# Mutating an antibody Fv against a VRR-NUC domain-containing protein

Target, a VRR-NUC domain-containing protein from Eggerthellaceae: MRESKMQRDCIEWARKRYGADLLLVNIHGGGWSNKGFPDLLAMANGKVLAIELKGDSGYKVQPDQLVWQNRFAKSNTDYAVCTSLDEFKEKIREVFHL

Starting Fv, numbered sequentially along each chain: VH: QVQLQHSGGGLEQPGGSLRISCAASGFTVGEYRMSWVRQAPGKGLQWVSTIESESDSTHYADSVRGRFTVSRDTSKNMVYLQMNSLRVEDTALYYCVKMGFINGFWGQGTLVTVSS VL: DIQMTQSPATLSVSPGETVTLSCRASQSVALRLAWYRHKAGQAPMILVSGANRRQSGAPARFSGSGYGTEFTLTITSLQSEDFAVYYCLQDLAHPYTFGQGTKVEVK

Backbone model:
């Protein structure tokens, strides 16, 4: 519940603040091939940031998420775990300089 | 260029109060998590407190909860740590820290000494 | 609380050597792991965040890796300023916790 609200708030903030200057893709669990994929991809200025949102459900990382975390690390692509709307805003501002 | 300038350290007696400050330049303090970290003589680094970015939510180590208060003044680009009911074990070099995914930064620290 | 354990406690090496420092968390911290270099008399310097993201201004000889509970910092071709104490920090869960430090000293 709180994680889905945080996700909605993050998306609403980003789209209102940046519009088309930030491509923000909400990744749905669209089948077994996407299990554990990060909640959001943010893209601008040739940079990519994968974002996993962790609400009040705790800090345990699911096995499928560990697989994707490793894949992003090996591809030298930024991956961040955000635990609040504040952290999400901070990461977007810092990574993309919008 | 990011800078963090400390002030307000000094000597206090147990049970006393002291406020230490950190003046930021090169970034807006309200846009980043800011933390206080301390190092007691001969010891490692210990996290003390954090103030979240825009929401001003605060968090404290158990050893200081109820005695210390972190705050900021965005109009002056300042972060503060109000330290009440000081104890000898609070003696340490206190660092103001800009938390960052790409560009974190530590101030030079200010010494707080608590002794009778 | 999440305990962070660093190894070795002390490492004696010569300039130019390549070293690897370890940090272990008592439970998963995902990628929320940072590395700091702290020389006596100076402010700590952040080297790596997010386990593997080298910080702006950190020398290219530093690289971090790991996820979950096991993390490493590798320093290639040690320079004179690299003889210092290194700390890891988890910032996933409050209280944020540091490892006890690894001292890298000249042989």
């Amino acid at each position: 519940m709180r994680e889905s609200k945080m996700q909605r708030d993050c998306i609403e903030w980003a789209r209102k603040r940046y519009g088309a200057d930030l491509l923000l893709v909400n990744i749905h669990g669209g089948g077994w091939s996407n299990k554990g994929f990060p909640d959001l991809l943010a893209m601008a200025n040739g940079k990519v940031l994968a974002i996993e949102l962790k609400g009040d459900s705790g800090y345990k990382v699911q096995p499928d998420q560990l697989v994707w975390q490793n894949r992003f690390a090996k591809s030298n692509t930024d991956y961040a775990v955000c635990t609040s709307l504040d952290e999400f805003k901070e990461k977007i501002r810092e990574v993309f300089h919008l | 260029q990011v800078q963090l300038q400390h002030s307000g350290g000094g000597l206090e007696q147990p049970g006393g109060s002291l406020r230490i400050s950190c003046a930021a330049s090169g970034f807006t303090v309200g846009e980043y998590r800011m933390s206080w970290v301390r190092q007691a003589p001969g010891k490692g680094l210990q996290w003390v407190s954090t103030i979240e970015s825009e929401s001003d939510s605060t968090h404290y180590a158990d050893s200081v909860r109820g005695r210390f208060t972190v705050s900021r003044d965005t109009s002056k680009n300042m972060v503060y740590l109000q330290m009440n009911s000081l104890r000898v074990e609070d003696t340490a070099l206190y660092y103001c820290v800009k938390m960052g995914f790409i560009n974190g930064f530590w101030g030079q620290g200010t010494l707080v000494t608590v002794s009778s | 609380d999440i305990q962070m354990t660093q190894s070795p406690a002390t490492l004696s090496v010569s300039p130019g050597e390549t070293v690897t420092l370890s940090c272990r968390a008592s439970q998963s911290v995902a990628l929320r792991l940072a590395w700091y270099r702290h020389k006596a008399g100076q402010a700590p310097m952040i080297l790596v965040s997010g386990a593997n993201r080298r910080q702006s201004g950190a020398p290219a000889r530093f690289s971090g890796s790991g996820y979950g509970t096991e993390f490493t910092l590798t320093i290639t071709s040690l320079q004179s300023e690299d003889f210092a104490v290194y700390y890891c920090l988890q910032d996933l869960a409050h209280p944020y916790t540091f490892g006890q430090g690894t001292k890298v000293e000249v042989k």

All structures and binding effects here were computed rather than measured.

## Heavy-chain T28N; light-chain N52F, R53K and A93G

Heavy-chain Thr28 had no lasting contact. Light-chain Asn52 grazed target Ala73, Arg53 paired with target Asp78, and Ala93 touched target Tyr59. The mutant was flagged as probably indistinguishable from the start, which remained the working design.

Phe52 rested against Ala73 and Lys53 kept the salt bridge. Asn28 and Gly93 made no steady contact, while light-chain Ala30 reached Tyr59. Small gains and losses may have cancelled.

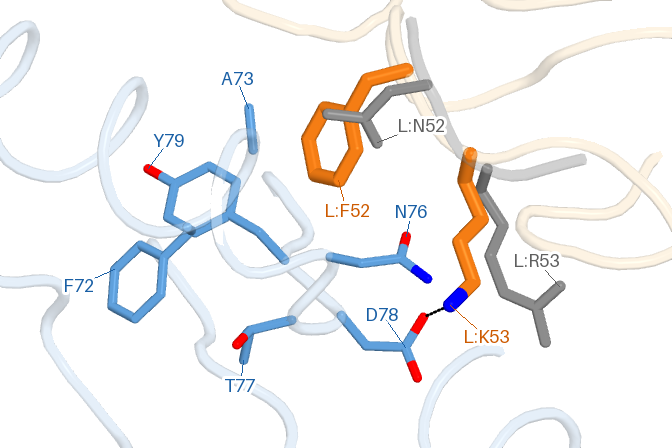
Light-chain N52F and R53K near target Ala73 and Asp78, with old side chains gray, new ones orange and target residues blue. Each close-up shows one of several predicted models, with close polar atoms joined by dashes; the text goes by what most predictions agree on, which may be fewer bonds.

## Heavy-chain E54D; light-chain N52F

Glu54, in CDR-H2, formed salt bridges with target Lys89 and Arg93; Asn52 skimmed target Ala73. What the pair produced was tighter predicted binding, and both entered the working design.

Asp54 kept the Arg93 bridge and leaned on Lys89, though near the like charge of target Asp86. Phe52 covered Ala73, plausibly burying nonpolar surface, but it had also appeared in the tie, and neither mutation was tested alone.

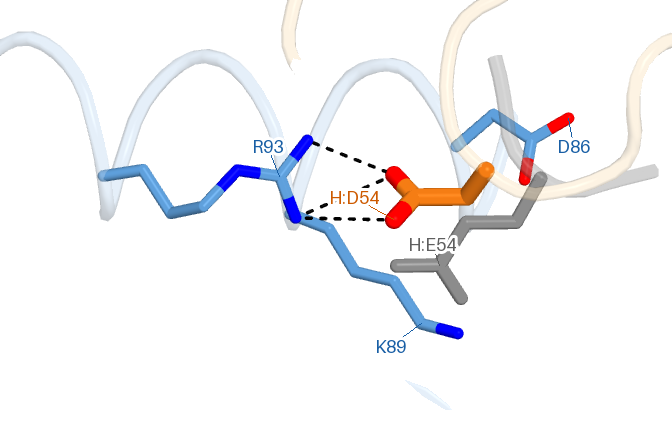
Heavy-chain E54D with target Asp86, Lys89 and Arg93.

## Heavy-chain D54P and S55G

Asp54 paired with target Arg93, and Ser55 hydrogen-bonded to target Asp86. Following these mutations, the complex was predicted to be far less stable, and they were dropped.

No reliable pose emerged. Losing both polar side chains, or altering the loop's backbone preferences, could have been responsible.

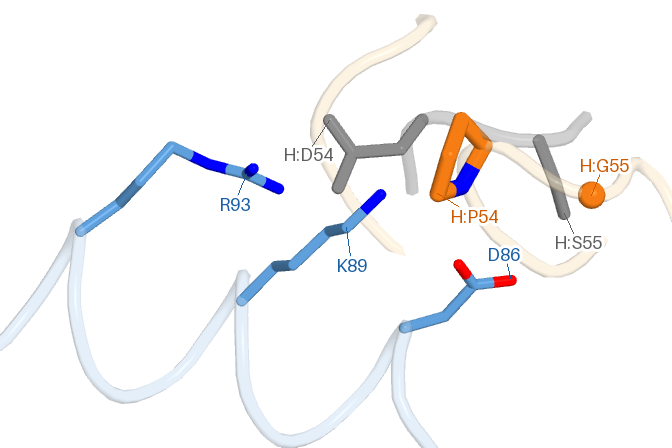
Heavy-chain D54P and S55G with target Asp86, Lys89 and Arg93.

## Heavy-chain F101Y; light-chain A30S

Phe101, in CDR-H3, lay against target Asp78, Lys91 and Val95, its backbone bonded to Glu94. Ala30 touched target Tyr59. Against the working design, the predicted advantage went to the mutant, and both mutations were kept.

Tyr101 preserved those contacts and added hydrogen bonds to Asp78 and the target Tyr79 backbone. Ser30 bonded to target Gln69. Either new hydroxyl may have helped by finding a polar partner with little added bulk.

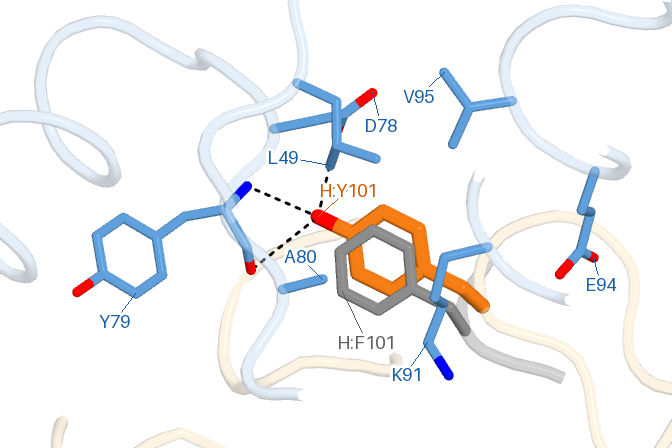
Heavy-chain F101Y with target Asp78, Tyr79, Lys91, Glu94 and Val95.

## Heavy-chain E52N; light-chain L31Y

Glu52 sat near two like charges, target Asp86 and Glu87. Leu31 nestled against target Gln69 and Tyr79. This mutant was flagged as probably much looser than the working design and set aside.

Its placement was uncertain. Removing the charge should have eased repulsion, so the larger Tyr31 may have crowded its site, though Asn52 could not be cleared.

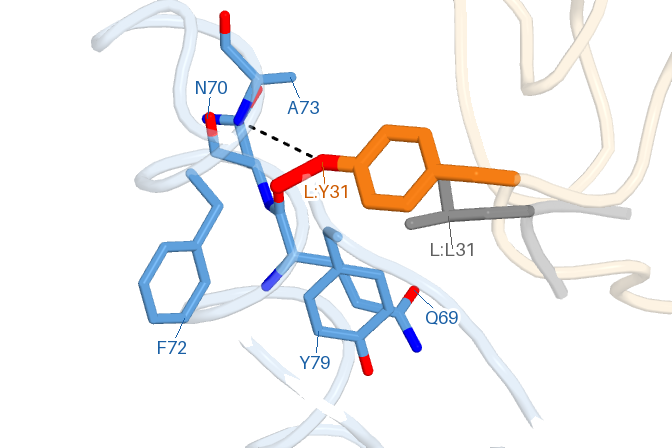
Light-chain L31Y with target Gln69 and Tyr79.

## Heavy-chain R33T and G104S

Arg33, in CDR-H1, held target Glu90 by a salt bridge and a backbone hydrogen bond, despite nearby Lys91. Gly104 had no stable contact. The result was much weaker predicted binding, and neither mutation stayed.

No dependable complex was obtained. Threonine could not replace the salt bridge, and serine might have disturbed CDR-H3.

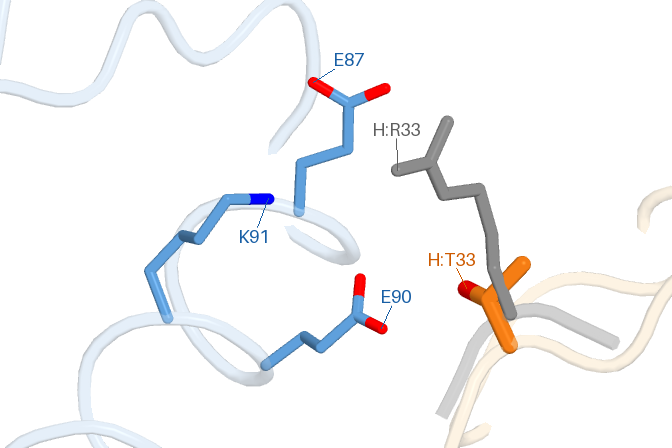
Heavy-chain R33T, overlaid on the earlier design's pose, with target Glu87, Glu90 and Lys91.

## Heavy-chain E31L and E52L; light-chain S30Y and R53N

Glu31 lay against target Arg93 with a backbone hydrogen bond, and Glu52 faced target Asp86 and Glu87. Ser30 bonded to target Gln69, and Arg53 to target Asp78. After these mutations, the modelled complex was far less stable, so the working design stood.

The pose was unresolved. Several polar contacts were put at risk together, leaving no single cause identifiable.

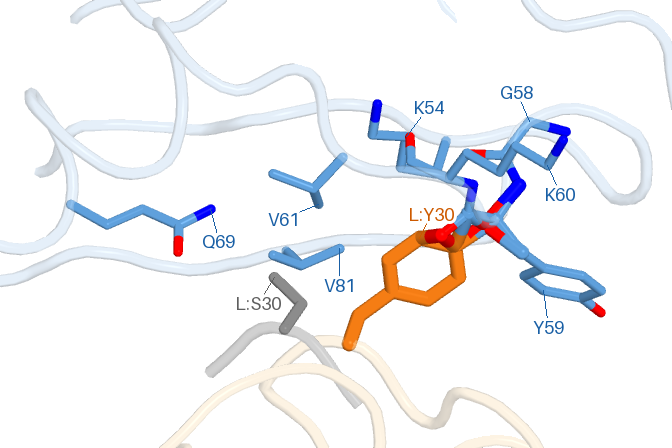
Light-chain S30Y with target Tyr59, Val61 and Gln69.

## Heavy-chain Y101Q; light-chain S28Y, L31I and L92I

Tyr101 spanned target Asp78, Tyr79, Lys91, Glu94 and Val95. Ser28 brushed target Val61, Leu31 met Gln69 and Tyr79, and Leu92 met Tyr59. The computed comparison strongly favored the working design, which was retained.

Gln101 kept Lys91 and Glu94 and bonded to the target Val81 backbone, but lost its other partners. Tyr28 reached Tyr59, Ile31 touched Tyr79 and Val81, and Ile92 shifted to target Thr83. Losing the ring at 101 was a plausible, unisolated cause.

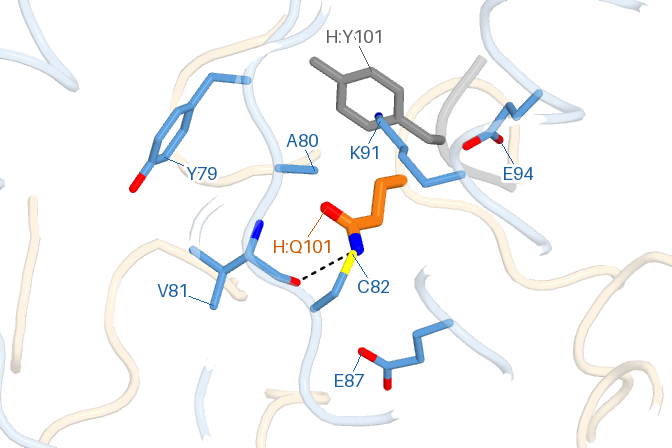
Heavy-chain Y101Q with target Tyr79, Val81, Lys91 and Glu94.

## Heavy-chain Y32F; light-chain R53T

Tyr32 lay across target Glu90 and Glu94, and Arg53 paired with target Asp78. The mutant was flagged as probably far looser and was discarded.

Phe32 kept both contacts, but Thr53 scarcely reached Asp78, and heavy-chain Ile102 lost target Val95. The missing salt bridge may have mattered, although heavy-chain Asp54 gained one with target Lys89.

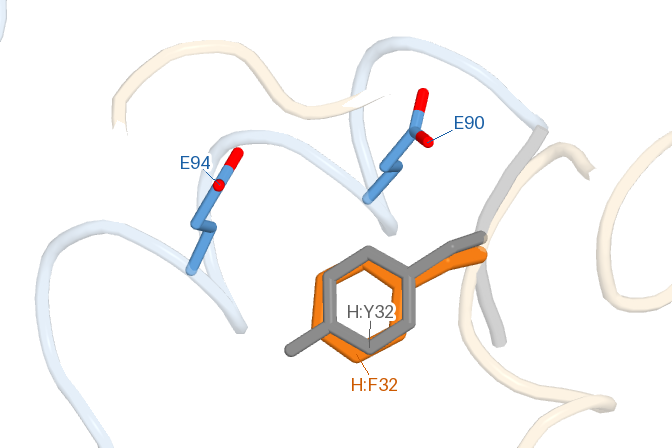
Heavy-chain Y32F with target Glu90 and Glu94.

## Heavy-chain R33I and D54F

Arg33 and Asp54 formed salt bridges with target Glu90 and Arg93, respectively. What these mutations produced was far weaker predicted binding, and both were rejected.

Ile33 only grazed target Glu87 and Glu90, while Phe54 spread over Asp86, Lys89 and Arg93. Nonpolar contact apparently could not replace charge pairing on this highly charged helix.

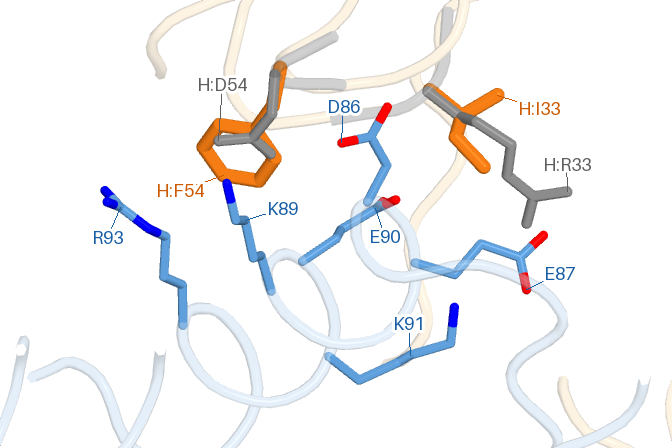
Heavy-chain R33I and D54F with target Asp86, Glu87, Lys89, Glu90 and Arg93.

## Heavy-chain D54E; light-chain L92G

Asp54 touched target Lys89 and paired with Arg93; Leu92 rested on target Tyr59. With these mutations, the complex was computed to be much less stable, and neither was kept.

Glu54 bridged both Lys89 and Arg93, and Gly92 bonded to Tyr59 through its backbone. However, heavy-chain Glu31 lost its bond to Arg93, and light-chain Arg32 its packing against target Val81. These losses, with the missing leucine, perhaps outweighed the extra bridge.

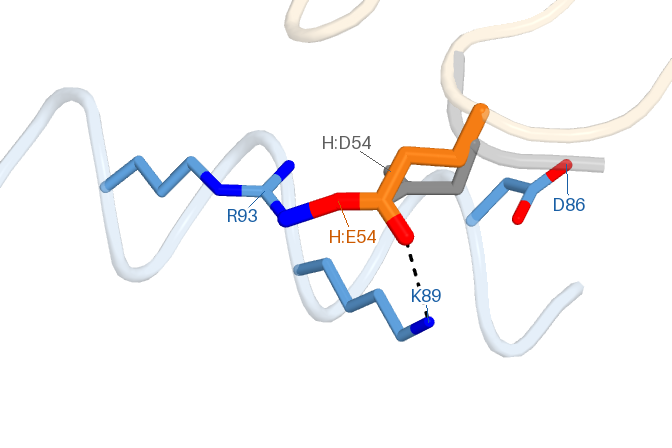
Heavy-chain D54E with target Asp86, Lys89 and Arg93.

## Heavy-chain Y32F and S55G

Tyr32 contacted target Glu90 and Glu94, while Ser55 held target Asp86 through both backbone and side chain. In predicted binding, the working design had a large advantage and stayed.

Phe32 again kept its contacts, but Gly55 lost both hydrogen bonds, and heavy-chain Asp54 slipped off target Lys89. A loosened CDR-H2 seemed likely, although Y32F had now featured in two large losses that its own contacts did not explain.

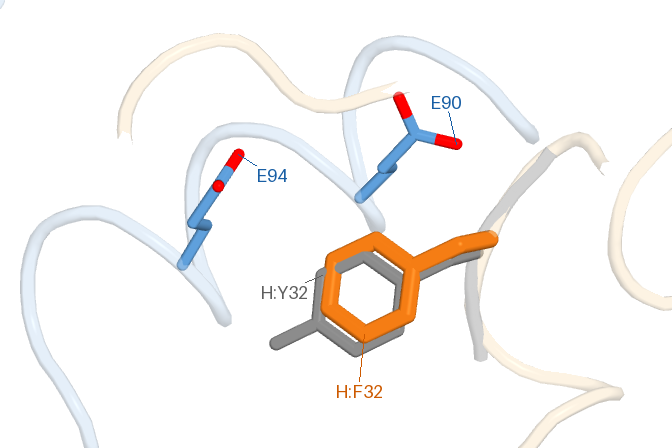
Heavy-chain Y32F with target Glu90 and Glu94.

## Heavy-chain S55Q and G100Y

Ser55 bonded to target Asp86, and Gly100 lay just within reach of target Glu94. This pair was flagged as probably much looser and was not carried forward.

Modelling gave no trustworthy arrangement. Glutamine may have been too long for the serine's bonding geometry, or tyrosine too bulky for the glycine's space.

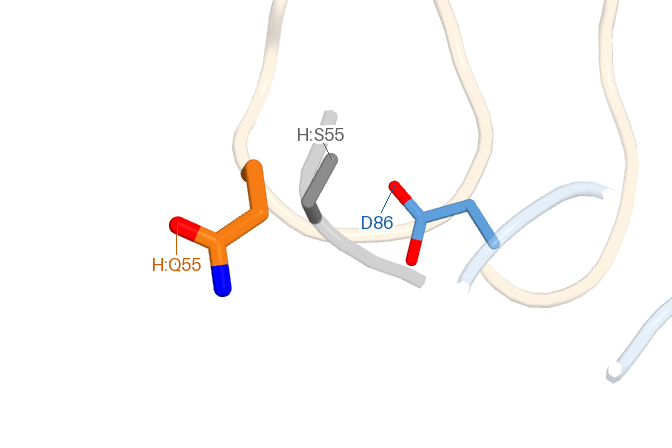
Heavy-chain S55Q with target Asp86.

## Light-chain L31Q and R32E

In CDR-L1, Leu31 touched target Gln69 and Tyr79. Arg32 lay along target Val81, bonded to its backbone and paired with Glu87. The outcome was much weaker predicted binding, leaving the working design unchanged.

No pose could be trusted. Glu32 would presumably repel Glu87, while Gln31 would put a polar group at a packing site.

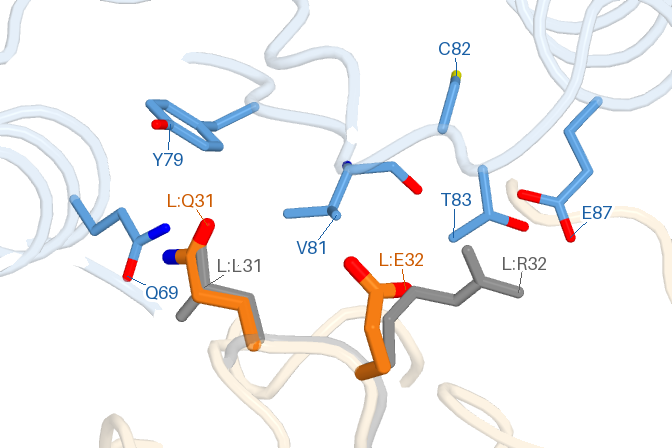
Light-chain L31Q and R32E, overlaid on the earlier design's pose, with target Gln69, Tyr79, Val81 and Glu87.

## Heavy-chain E52T and M99N; light-chain L31I and R53K

Glu52 faced target Asp86 and Glu87, and Met99 grazed target Glu90. Leu31 contacted target Gln69 and Tyr79, and Arg53 paired with target Asp78. Following these mutations, the complex was predicted to be more stable, and all four were adopted.

Thr52 hydrogen-bonded to Asp86 and Asn99 to Glu90. Ile31 added target Val81, and Lys53 kept the salt bridge. Trading repulsion for a hydrogen bond plausibly helped, but credit could not be assigned: Asn52, Leu52 and Ile31 had each appeared in much poorer mutants.

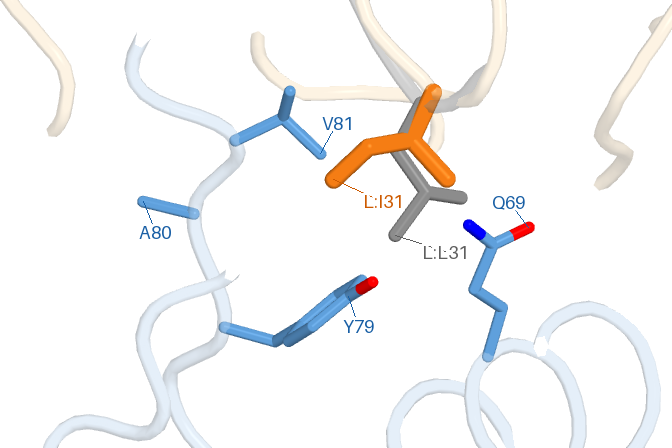
Light-chain L31I with target Gln69, Tyr79 and Val81.

## What the predictions favored

The best design carried heavy-chain E52T, E54D, M99N and F101Y with light-chain A30S, L31I, N52F and R53K. Its interface was confidently modelled, and its predicted binding far exceeded the start's.

Its sequence: VH: QVQLQHSGGGLEQPGGSLRISCAASGFTVGEYRMSWVRQAPGKGLQWVSTITSDSDSTHYADSVRGRFTVSRDTSKNMVYLQMNSLRVEDTALYYCVKNGYINGFWGQGTLVTVSS VL: DIQMTQSPATLSVSPGETVTLSCRASQSVSIRLAWYRHKAGQAPMILVSGAFKRQSGAPARFSGSGYGTEFTLTITSLQSEDFAVYYCLQDLAHPYTFGQGTKVEVK

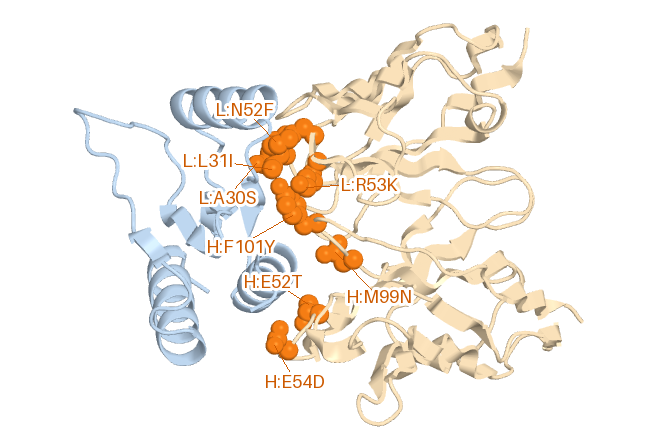
The final complex, with the target pale blue, the binder pale orange and side chains that differ from the start as orange spheres.

Along the target's charged helix, the predictions favored complementary heavy-chain residues: Arg33 by Glu87 and Glu90, Asp54 by Arg93, and neutral hydrogen-bond donors, Thr52 and Ser55 for Asp86 and Asn99 for Glu90. Heavy-chain Tyr32 lay over Glu90 and Glu94, while the backbone of residues 101–103 held Glu94. Tyr101 supplied both a ring for packing and a hydroxyl suited to Asp78 and the Tyr79 backbone.

On the light chain, they favored a small polar residue at 30 for target Gln69, an aliphatic one at 31 for Tyr79 and Val81, and an aromatic one at 52 for Phe72, Ala73 and Tyr79. Positive charges at 32 and 53 matched target Glu87 and Asp78.

The changes to avoid were removing or reversing paired charges, replacing heavy-chain Ser55 or Tyr32, losing the ring at heavy-chain 101, and adding bulk at heavy-chain 100 or light-chain 30 and 31. Because mutations always came in groups, each of these preferences remained an inference.